A lone tryptophan sits in a loop of this target, a HesA/MoeB/ThiF family protein from the Terrabacteria group, at a site where strands meet loops rich in charged residues. The binder is a nanobody.

Target sequence: MLAERYQRNLGTITLEENRRLKDFRVCVIGCGGLGGYVIEELARLGIGHIIAVDGDAFQPSNLNRQLFSTEALIGKSKASAACERVHQINSEVEIQARDCFLTEENIESIITDDCHAVVDALDNISARRLLESYCGKKCLPLIHGAIAGWHGQVGVIMPGDKLFDQLYPKDAEKGVEQETGNPSFTPAVIASMEVAETLKVLLAKPGILRNKLLTIDLLEQEYDIIEL

Starting nanobody: QVQLQESGGGLVQPGGSLRLSCAASGFRVIFFRMSWVRQAPGEGREWVSDIYGLESVIYYADSVKGRFTIARDNVKNTLYLLMDSLKSDDTAVYYCARRLLAGKLDEENVYWGQGTQVTVSS

The two are predicted to dock like this:
Amino acid sequence: MLAERYQRNLGTITLEENRRLKDFRVCVIGCGGLGGYVIEELARLGIGHIIAVDGDAFQPSNLNRQLFSTEALIGKSKASAACERVHQINSEVEIQARDCFLTEENIESIITDDCHAVVDALDNISARRLLESYCGKKCLPLIHGAIAGWHGQVGVIMPGDKLFDQLYPKDAEKGVEQETGNPSFTPAVIASMEVAETLKVLLAKPGILRNKLLTIDLLEQEYDIIEL
Amino acid sequence: QVQLQESGGGLVQPGGSLRLSCAASGFRVIFFRMSWVRQAPGEGREWVSDIYGLESVIYYADSVKGRFTIARDNVKNTLYLLMDSLKSDDTAVYYCARRLLAGKLDEENVYWGQGTQVTVSS
Repeated sequence: MLAERYQRNLGTITLEENRRLKDFRVCVIGCGGLGGYVIEELARLGIGHIIAVDGDAFQPSNLNRQLFSTEALIGKSKASAACERVHQINSEVEIQARDCFLTEENIESIITDDCHAVVDALDNISARRLLESYCGKKCLPLIHGAIAGWHGQVGVIMPGDKLFDQLYPKDAEKGVEQETGNPSFTPAVIASMEVAETLKVLLAKPGILRNKLLTIDLLEQEYDIIEL
Repeated sequence: QVQLQESGGGLVQPGGSLRLSCAASGFRVIFFRMSWVRQAPGEGREWVSDIYGLESVIYYADSVKGRFTIARDNVKNTLYLLMDSLKSDDTAVYYCARRLLAGKLDEENVYWGQGTQVTVSS
């Protein structure tokens, strides 16, 4: 008998699939705009093990969009707040907070051999490239999401794929363009799509966004898939 | 369906400035590699600058670094090139181009505008 808390998952996934969720371990890199929603939704689905990674503390500029941010939590660790939030949502989920920035030196201790998938909830190119390289080496799926203002993108990087090498060649300059903003809604939409892709990967569902980017323009309501 | 329309070219004195625009339709500029490329009389095409990705990655050719600024307005779906400190060797037809994110300018899938003439008279 499936616990009542998970019964509304049935129909989207099967009973057998739901029972498997407790055995998965997902590492979420970033606990901010994207990461907060990813962690929240994985916990509500019943993913058994979450590793939440972020070296930042909440600042006032996060309050407009970061799900775990509150006025009382300004100055507190984002990763620790994620851990506390998950404990309040679902006591069956084991979550480990890693209050650090991902580096070449610590990545192996954070993304351990028993991980089943990694979610990119980052906002910088160098960390994304590090993740892609490591996940390729360790044969781990990497779920990518990114946002800018009204726009977002989602894709799945399976072992052997080179998405970030295609998107962000070395020697790139960081440009200054008119600010697009980071509103409350775009990270929520993109993070939810990352969770859906994560679930498809973990359960071996067809139709993952491999070698593709789902592109989203929320202002014009335009949705496209770009083949890579 | 994919269309690129350059504008803003003209005649300018050395040391002057111009702002080129490239209005795009049929796609969103933020998801592609957008390029400015120029062609001087009797010469091949010379790449000038790129902008692409949600992170706004930018590259410049050495010949224009510090003088030219590429930008885009993702809401208006428009690419810009602000050209300062113009020299006579900047005289060319300036094209905008849409490339796949990792694509080269000589690939079949590149879309080109019709170009806008910039003339720096000395």

All structures here, and every rise or fall in binding, come from computation and have not been checked by experiment. Each variant is made from the parent sequence, meaning the best design so far, and compared with it. Numbering runs sequentially along each chain, without an antibody scheme; residues named here belong to the binder up to 122 and to the target above that.

What follows from the swaps Y59W in CDR2 and L101R and G103D in CDR3? The starting nanobody has no reliable placement on the target, so the old residues have no contacts to describe.

Result: Predicted binding is stronger, and this variant becomes the parent sequence. Trp59 rests against target Pro169 and Asp171, hydrogen bonding to the latter. Arg101 hydrogen bonds to Gln166, which Asp103 just grazes. These contacts may help settle the binder, but no single swap can be credited.

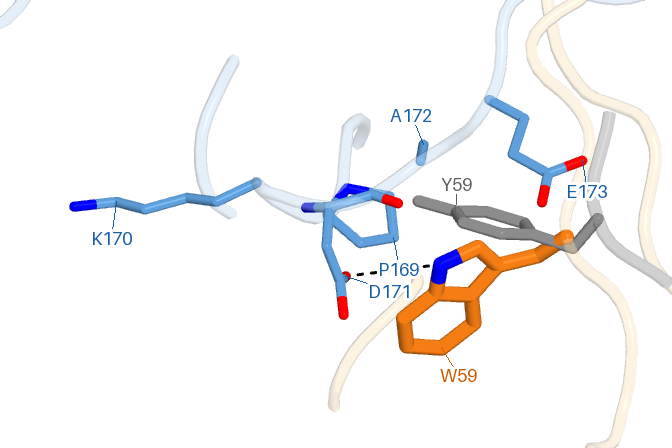
Y59W near target Pro169 and Asp171, with the old side chain gray, the new one orange and target residues blue. These views use one predicted model apiece and draw its polar contacts as dashes; some don't hold up in repeat predictions, and the text doesn't count them.

Binder Phe31, in CDR1, lies against the target's strand residues His151, Gly152, Thr215 and Ile216. What does F31N do?

Result: Computed binding goes down, and the swap is dropped. The nanobody can no longer be placed with confidence. A small, polar amide probably cannot cover this patch as the broad, nonpolar ring does.

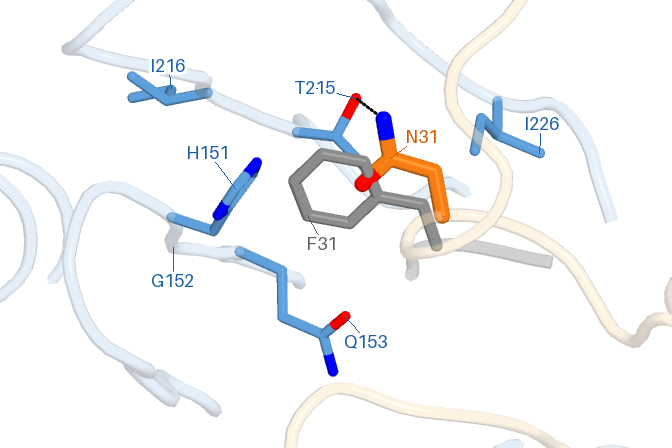
F31N beside target His151, Gly152, Thr215 and Ile216.

How does R101Y fare, given that binder Arg101 hydrogen bonds to target Gln166?

Result: Predicted binding is about the same, and Arg101 stays. Tyr101 leans on Gln166, Leu167 and Leu228 without making that bond. The added packing may roughly repay the lost polar contact.

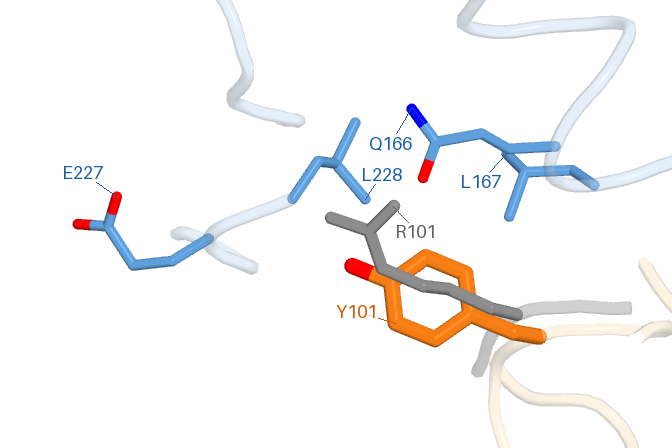
R101Y with target Gln166, Leu167 and Leu228.

In CDR2, Ser56 shares a backbone hydrogen bond with target Gly175, while Trp59 touches Pro169 and bonds to Asp171. What happens with S56G and W59Y together?

Result: Computed binding goes up, and both swaps are kept. Gly56 only brushes Gly175, Val176 and Glu177. The restored Tyr59 keeps the tryptophan's contacts and adds a hydrogen bond to the backbone of Ala172. Binder Tyr52 trades Leu167 for Pro169 and Ala102 reaches Tyr168, while Phe31 leaves Ile216 and Arg33 loses its bond to the Leu167 backbone. The new hydrogen bond, glycine's flexibility or both could explain the gain.

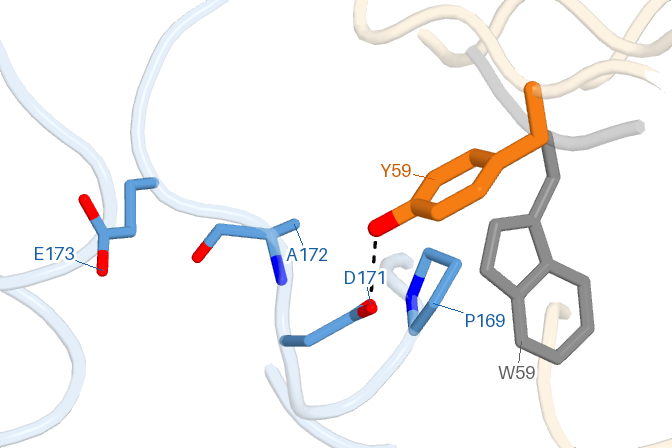
W59Y among target Pro169, Asp171 and Ala172.

What comes of pairing Y52F with D103G? Binder Tyr52 sits against target Tyr168 and Pro169, and Asp103 makes faint contact with Asp165 and Gln166.

Result: The variant has weaker predicted binding and is set aside. Phe52 meets Leu167 and Tyr168, and Gly103 has no lasting contact. New contacts appear, including binder Val57 with Ile125, but Tyr59 loses Asp171 and Arg101 no longer packs against Gln166. Either the missing hydroxyl or a looser CDR3 might cause this rearrangement.

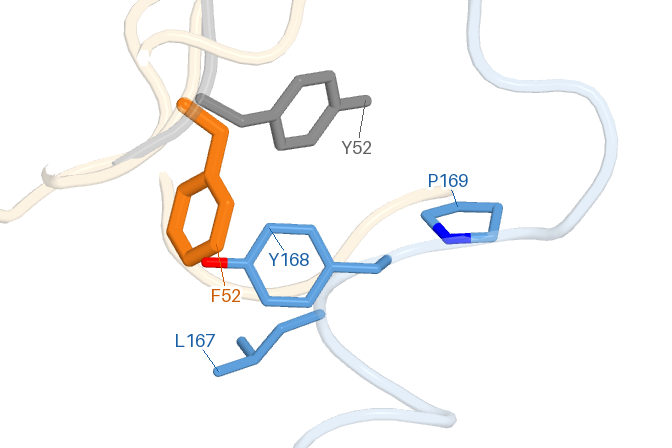
Y52F next to target Leu167, Tyr168 and Pro169.

Binder Phe31 covers target His151, Gly152 and Thr215; Leu54 touches Ala146, Ala148, His151 and Gln153; and Ala102 meets Tyr168 and Pro169 while bonding backbone to backbone with Gln166. What is the effect of F31Q, L54V and A102Y?

Result: Computed binding goes down sharply, so the parent sequence stands. No dependable binding arrangement emerges. Losing a ring, shortening the leucine and crowding the alanine's space are all plausible causes that this variant cannot separate.

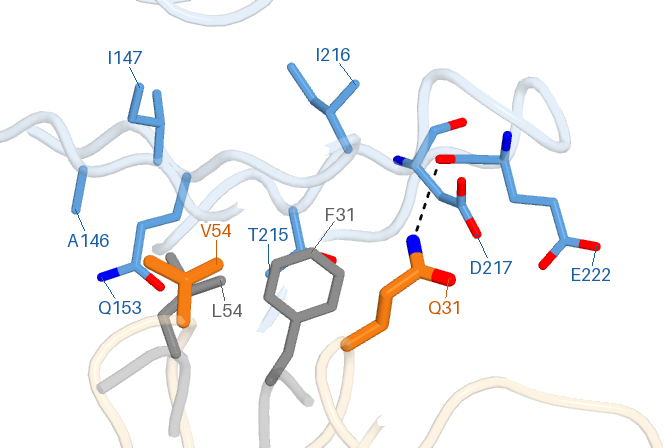
L54V and F31Q with target Ala146, Ile147, Gln153 and Thr215.

How do R28K, R33P and I58T act together? Binder Arg28 forms a salt bridge with target Asp217, Arg33 has no consistent partner on the target, and Ile58 rests on Val176.

Result: Predicted binding is stronger, and all three swaps carry forward. Lys28 forms salt bridges with both Asp217 and Glu222, Pro33 still lacks a steady contact, and Thr58 only skims Val176. Binder Phe31 regains Ile216, Arg101 bonds to Gln166 and Asp103 meets Asp165, while Tyr52, Leu100 and Ala102 lose some packing. Pairing lysine with the acidic patch may help, though proline could also contribute by stiffening CDR1.

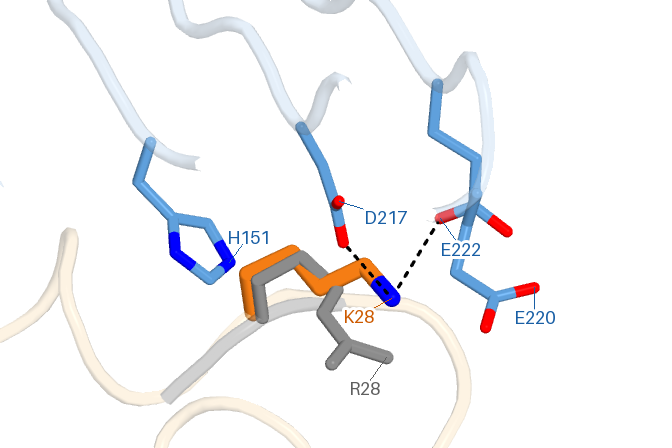
R28K near target Asp217, Glu220 and Glu222.

Binder Phe31 now spans target His151, Gly152, Thr215 and Ile216, Tyr52 touches Pro169, and Asp103 lies against Asp165 and Gln166. Where do F31H, Y52F and D103P lead?

Result: Predicted binding is far weaker, with no trustworthy placement, and none of the swaps is kept. Histidine may be too polar despite its ring, but the lost hydroxyl or a proline constraining CDR3 could matter as well.

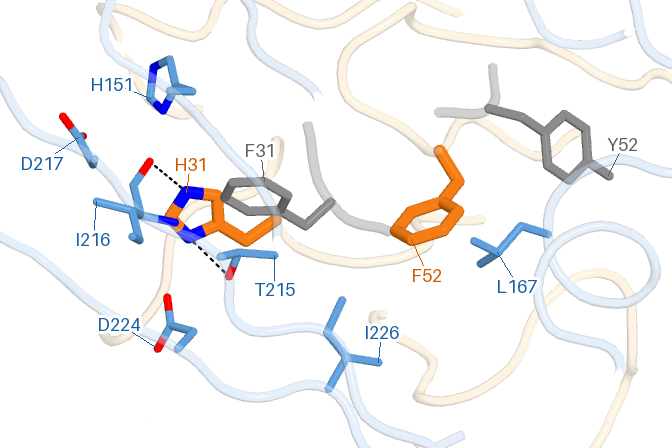
F31H and Y52F with target His151, Leu167, Thr215 and Ile216.

What happens with L54M, V57M and A102H? Binder Leu54 contacts target Ala146, Ile147 and Gln153, Val57 touches Ala172, and Ala102 adjoins Leu167 and Tyr168 while keeping its backbone bond to Gln166.

Result: Computed binding goes down steeply, and the parent sequence is unchanged. Met54 spreads onto Ala148, His151 and Gly152, and Met57 onto Tyr168, Glu173 and Lys174. His102 bonds to the backbone of Asp165 instead of Gln166. Meanwhile, the backbone hydrogen bonds from binder Glu55 and Gly56 to the target's Val176–Glu177 stretch disappear. The larger side chains touch more residues but may push CDR2 out of alignment.

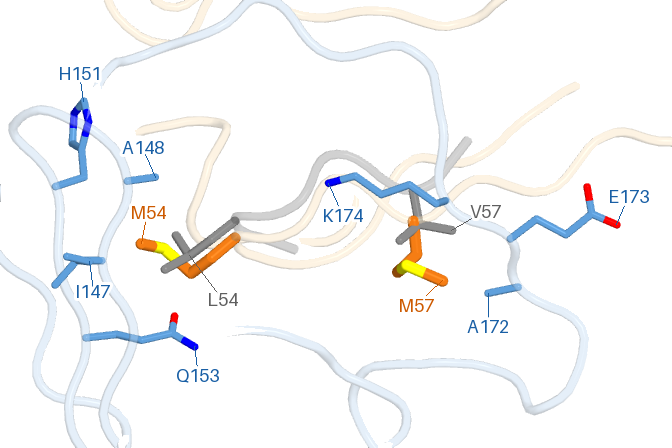
L54M and V57M beside target Ile147, Gln153, Ala172 and Lys174.

With binder Leu54 seated against target Ala146, Ile147 and Gln153, what does L54E do alone?

Result: Much weaker binding is predicted, and leucine stays. The variant finds no convincing position on the target. Burying a carboxylate against this largely nonpolar strand surface probably carries a high cost in lost hydration.

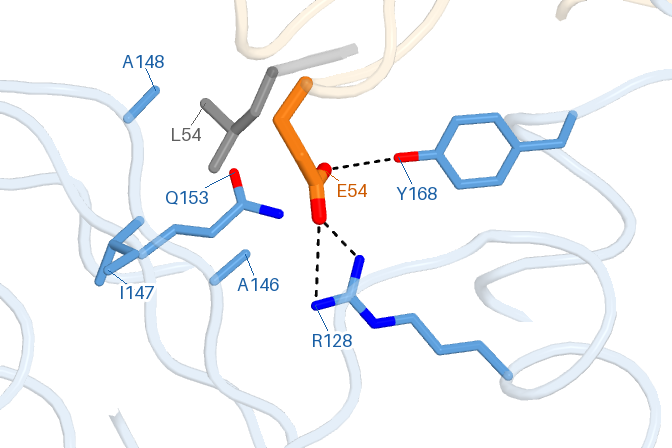
L54E among target Arg128, Ala146, Ile147 and Gln153.

Binder Phe32 leans on target Ile226, and Gly56 shares a backbone hydrogen bond with Val176. How does a variant with F32D and G56N compare?

Result: Computed binding goes down by a wide margin, and both swaps are discarded. Asp32 holds no steady contact, and Asn56 meets Gln178. Leu54 gains Gly152, but Glu55 loses its backbone bonds to Val176 and Glu177, and Val57 leaves Ala172. The cause may be lost hydrophobic packing, a CDR2 turn that suits glycine better, or both.

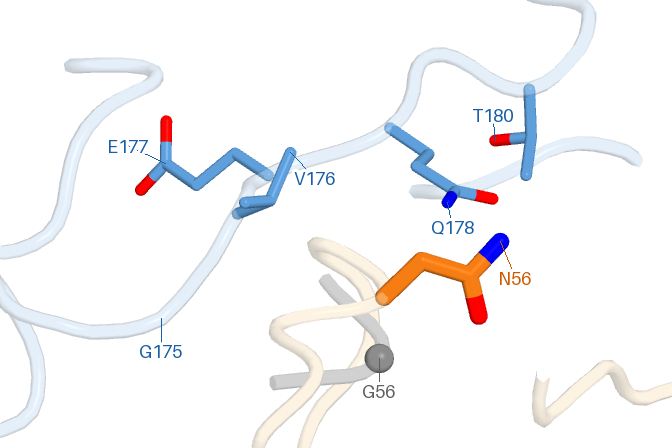
G56N alongside target Val176, Glu177 and Gln178.

Leu105, in the binder's CDR3, makes no sustained contact with the target. What does L105Y change?

Result: Computed binding goes up, and Tyr105 joins the parent sequence. It has no sustained target contact either, so the contacts do not explain the gain.

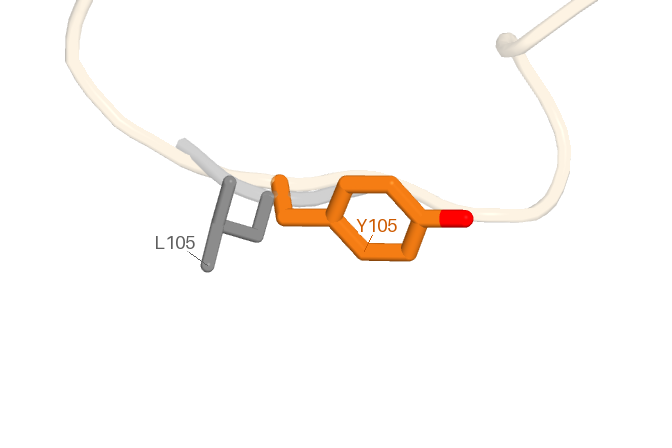
L105Y, with no target residue near enough to draw.

What is the effect of Y52V, where the binder's tyrosine rests against target Pro169?

Result: Predicted binding is much weaker, so Tyr52 remains. Val52 still touches Pro169, as Ala102 now does too, but Glu55 loses its backbone bonds to Val176 and Glu177, and Val57 parts from Ala172. Tyrosine may support the shape of CDR2 in a way that a short, branched side chain cannot.

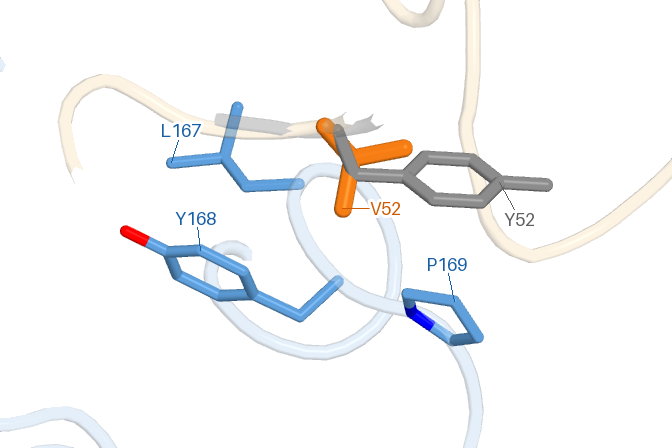
Y52V near target Leu167, Tyr168 and Pro169.

How do F31K, L54Q and D103S fare? Binder Phe31 covers target His151, Gly152 and Thr215, Leu54 meets Ala146, Ile147 and Gln153, and Asp103 touches Asp165 and Gln166.

Result: Computed binding goes far down, no reliable placement is found, and the variant is dropped. Putting charged or polar groups at both hydrophobic positions is a likely cause, consistent with F31N and L54E, although the three swaps are not separated here.

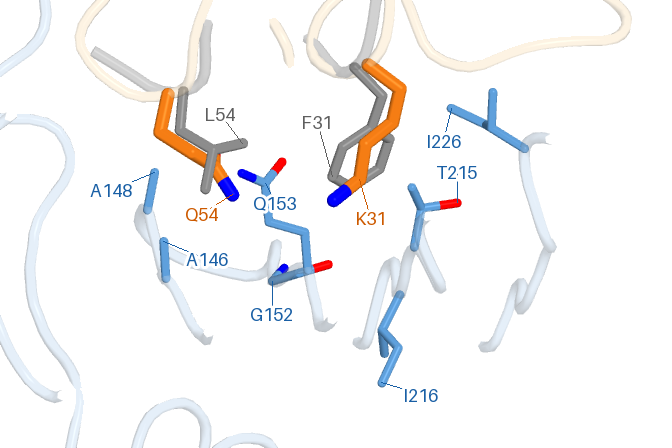
L54Q and F31K laid onto the parent sequence's pose, near target Ala146, Gly152, Gln153 and Thr215.

Binder Val57 touches target Ala172. What follows from V57Y?

Result: Predicted binding is far weaker, and valine is retained. Tyr57 keeps Ala172 and reaches Ile125, Tyr168 and Lys174. However, binder Glu55 loses Ile125, Tyr59 loses its hydrogen bond to Asp171, and Lys28 no longer packs against Glu222. The bulky ring seems to gain its contacts by displacing others.

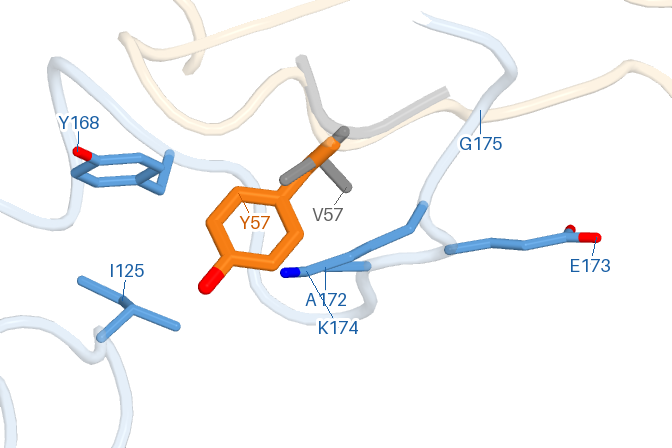
V57Y among target Ile125, Tyr168, Ala172 and Lys174.

The best design overall is the variant that introduces L105Y. It carries R28K, R33P, S56G, I58T, L101R, G103D and L105Y, with position 59 back at tyrosine. Its predicted binding is far stronger than that of the start, and its interface is modelled with confidence.

Final nanobody: QVQLQESGGGLVQPGGSLRLSCAASGFKVIFFPMSWVRQAPGEGREWVSDIYGLEGVTYYADSVKGRFTIARDNVKNTLYLLMDSLKSDDTAVYYCARRLRADKYDEENVYWGQGTQVTVSS

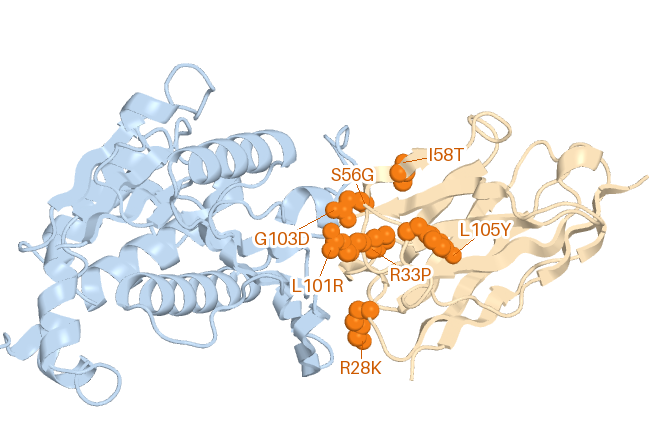
The whole final complex, with the target pale blue, the binder pale orange and side chains that differ from the start as orange spheres.

Against this target, the predictions favor hydrophobic side chains on the strands: binder Phe31 over His151, Gly152 and Thr215, and Leu54 against Ala146, Ile147 and Gln153. Single swaps support both choices. Phe32 on target Ile226, and a positive Lys28 beside Asp217 and Glu222, are also favored, though only on evidence from combined swaps.

Along the target loop from Tyr168 to Glu177, the predictions favor a closely fitting CDR2, with tyrosines at 52 and 59, glycine at 56 and a compact valine at 57. In that arrangement, binder Glu55 and Gly56 pair their backbones with the loop, Glu55 forms a salt bridge with target Arg128, and framework Arg72 forms one with Glu177. In CDR3, a small Ala102 bonds to the backbone of Gln166, position 101 accepts arginine or tyrosine, and tyrosine is preferred to leucine at 105 for reasons that remain unclear.

The predictions disfavor polar or charged replacements at 31 and 54, valine at 52 and extra bulk at 57. They also disfavor variants that break the CDR2 backbone hydrogen bonds, even when the new side chains touch more of the target.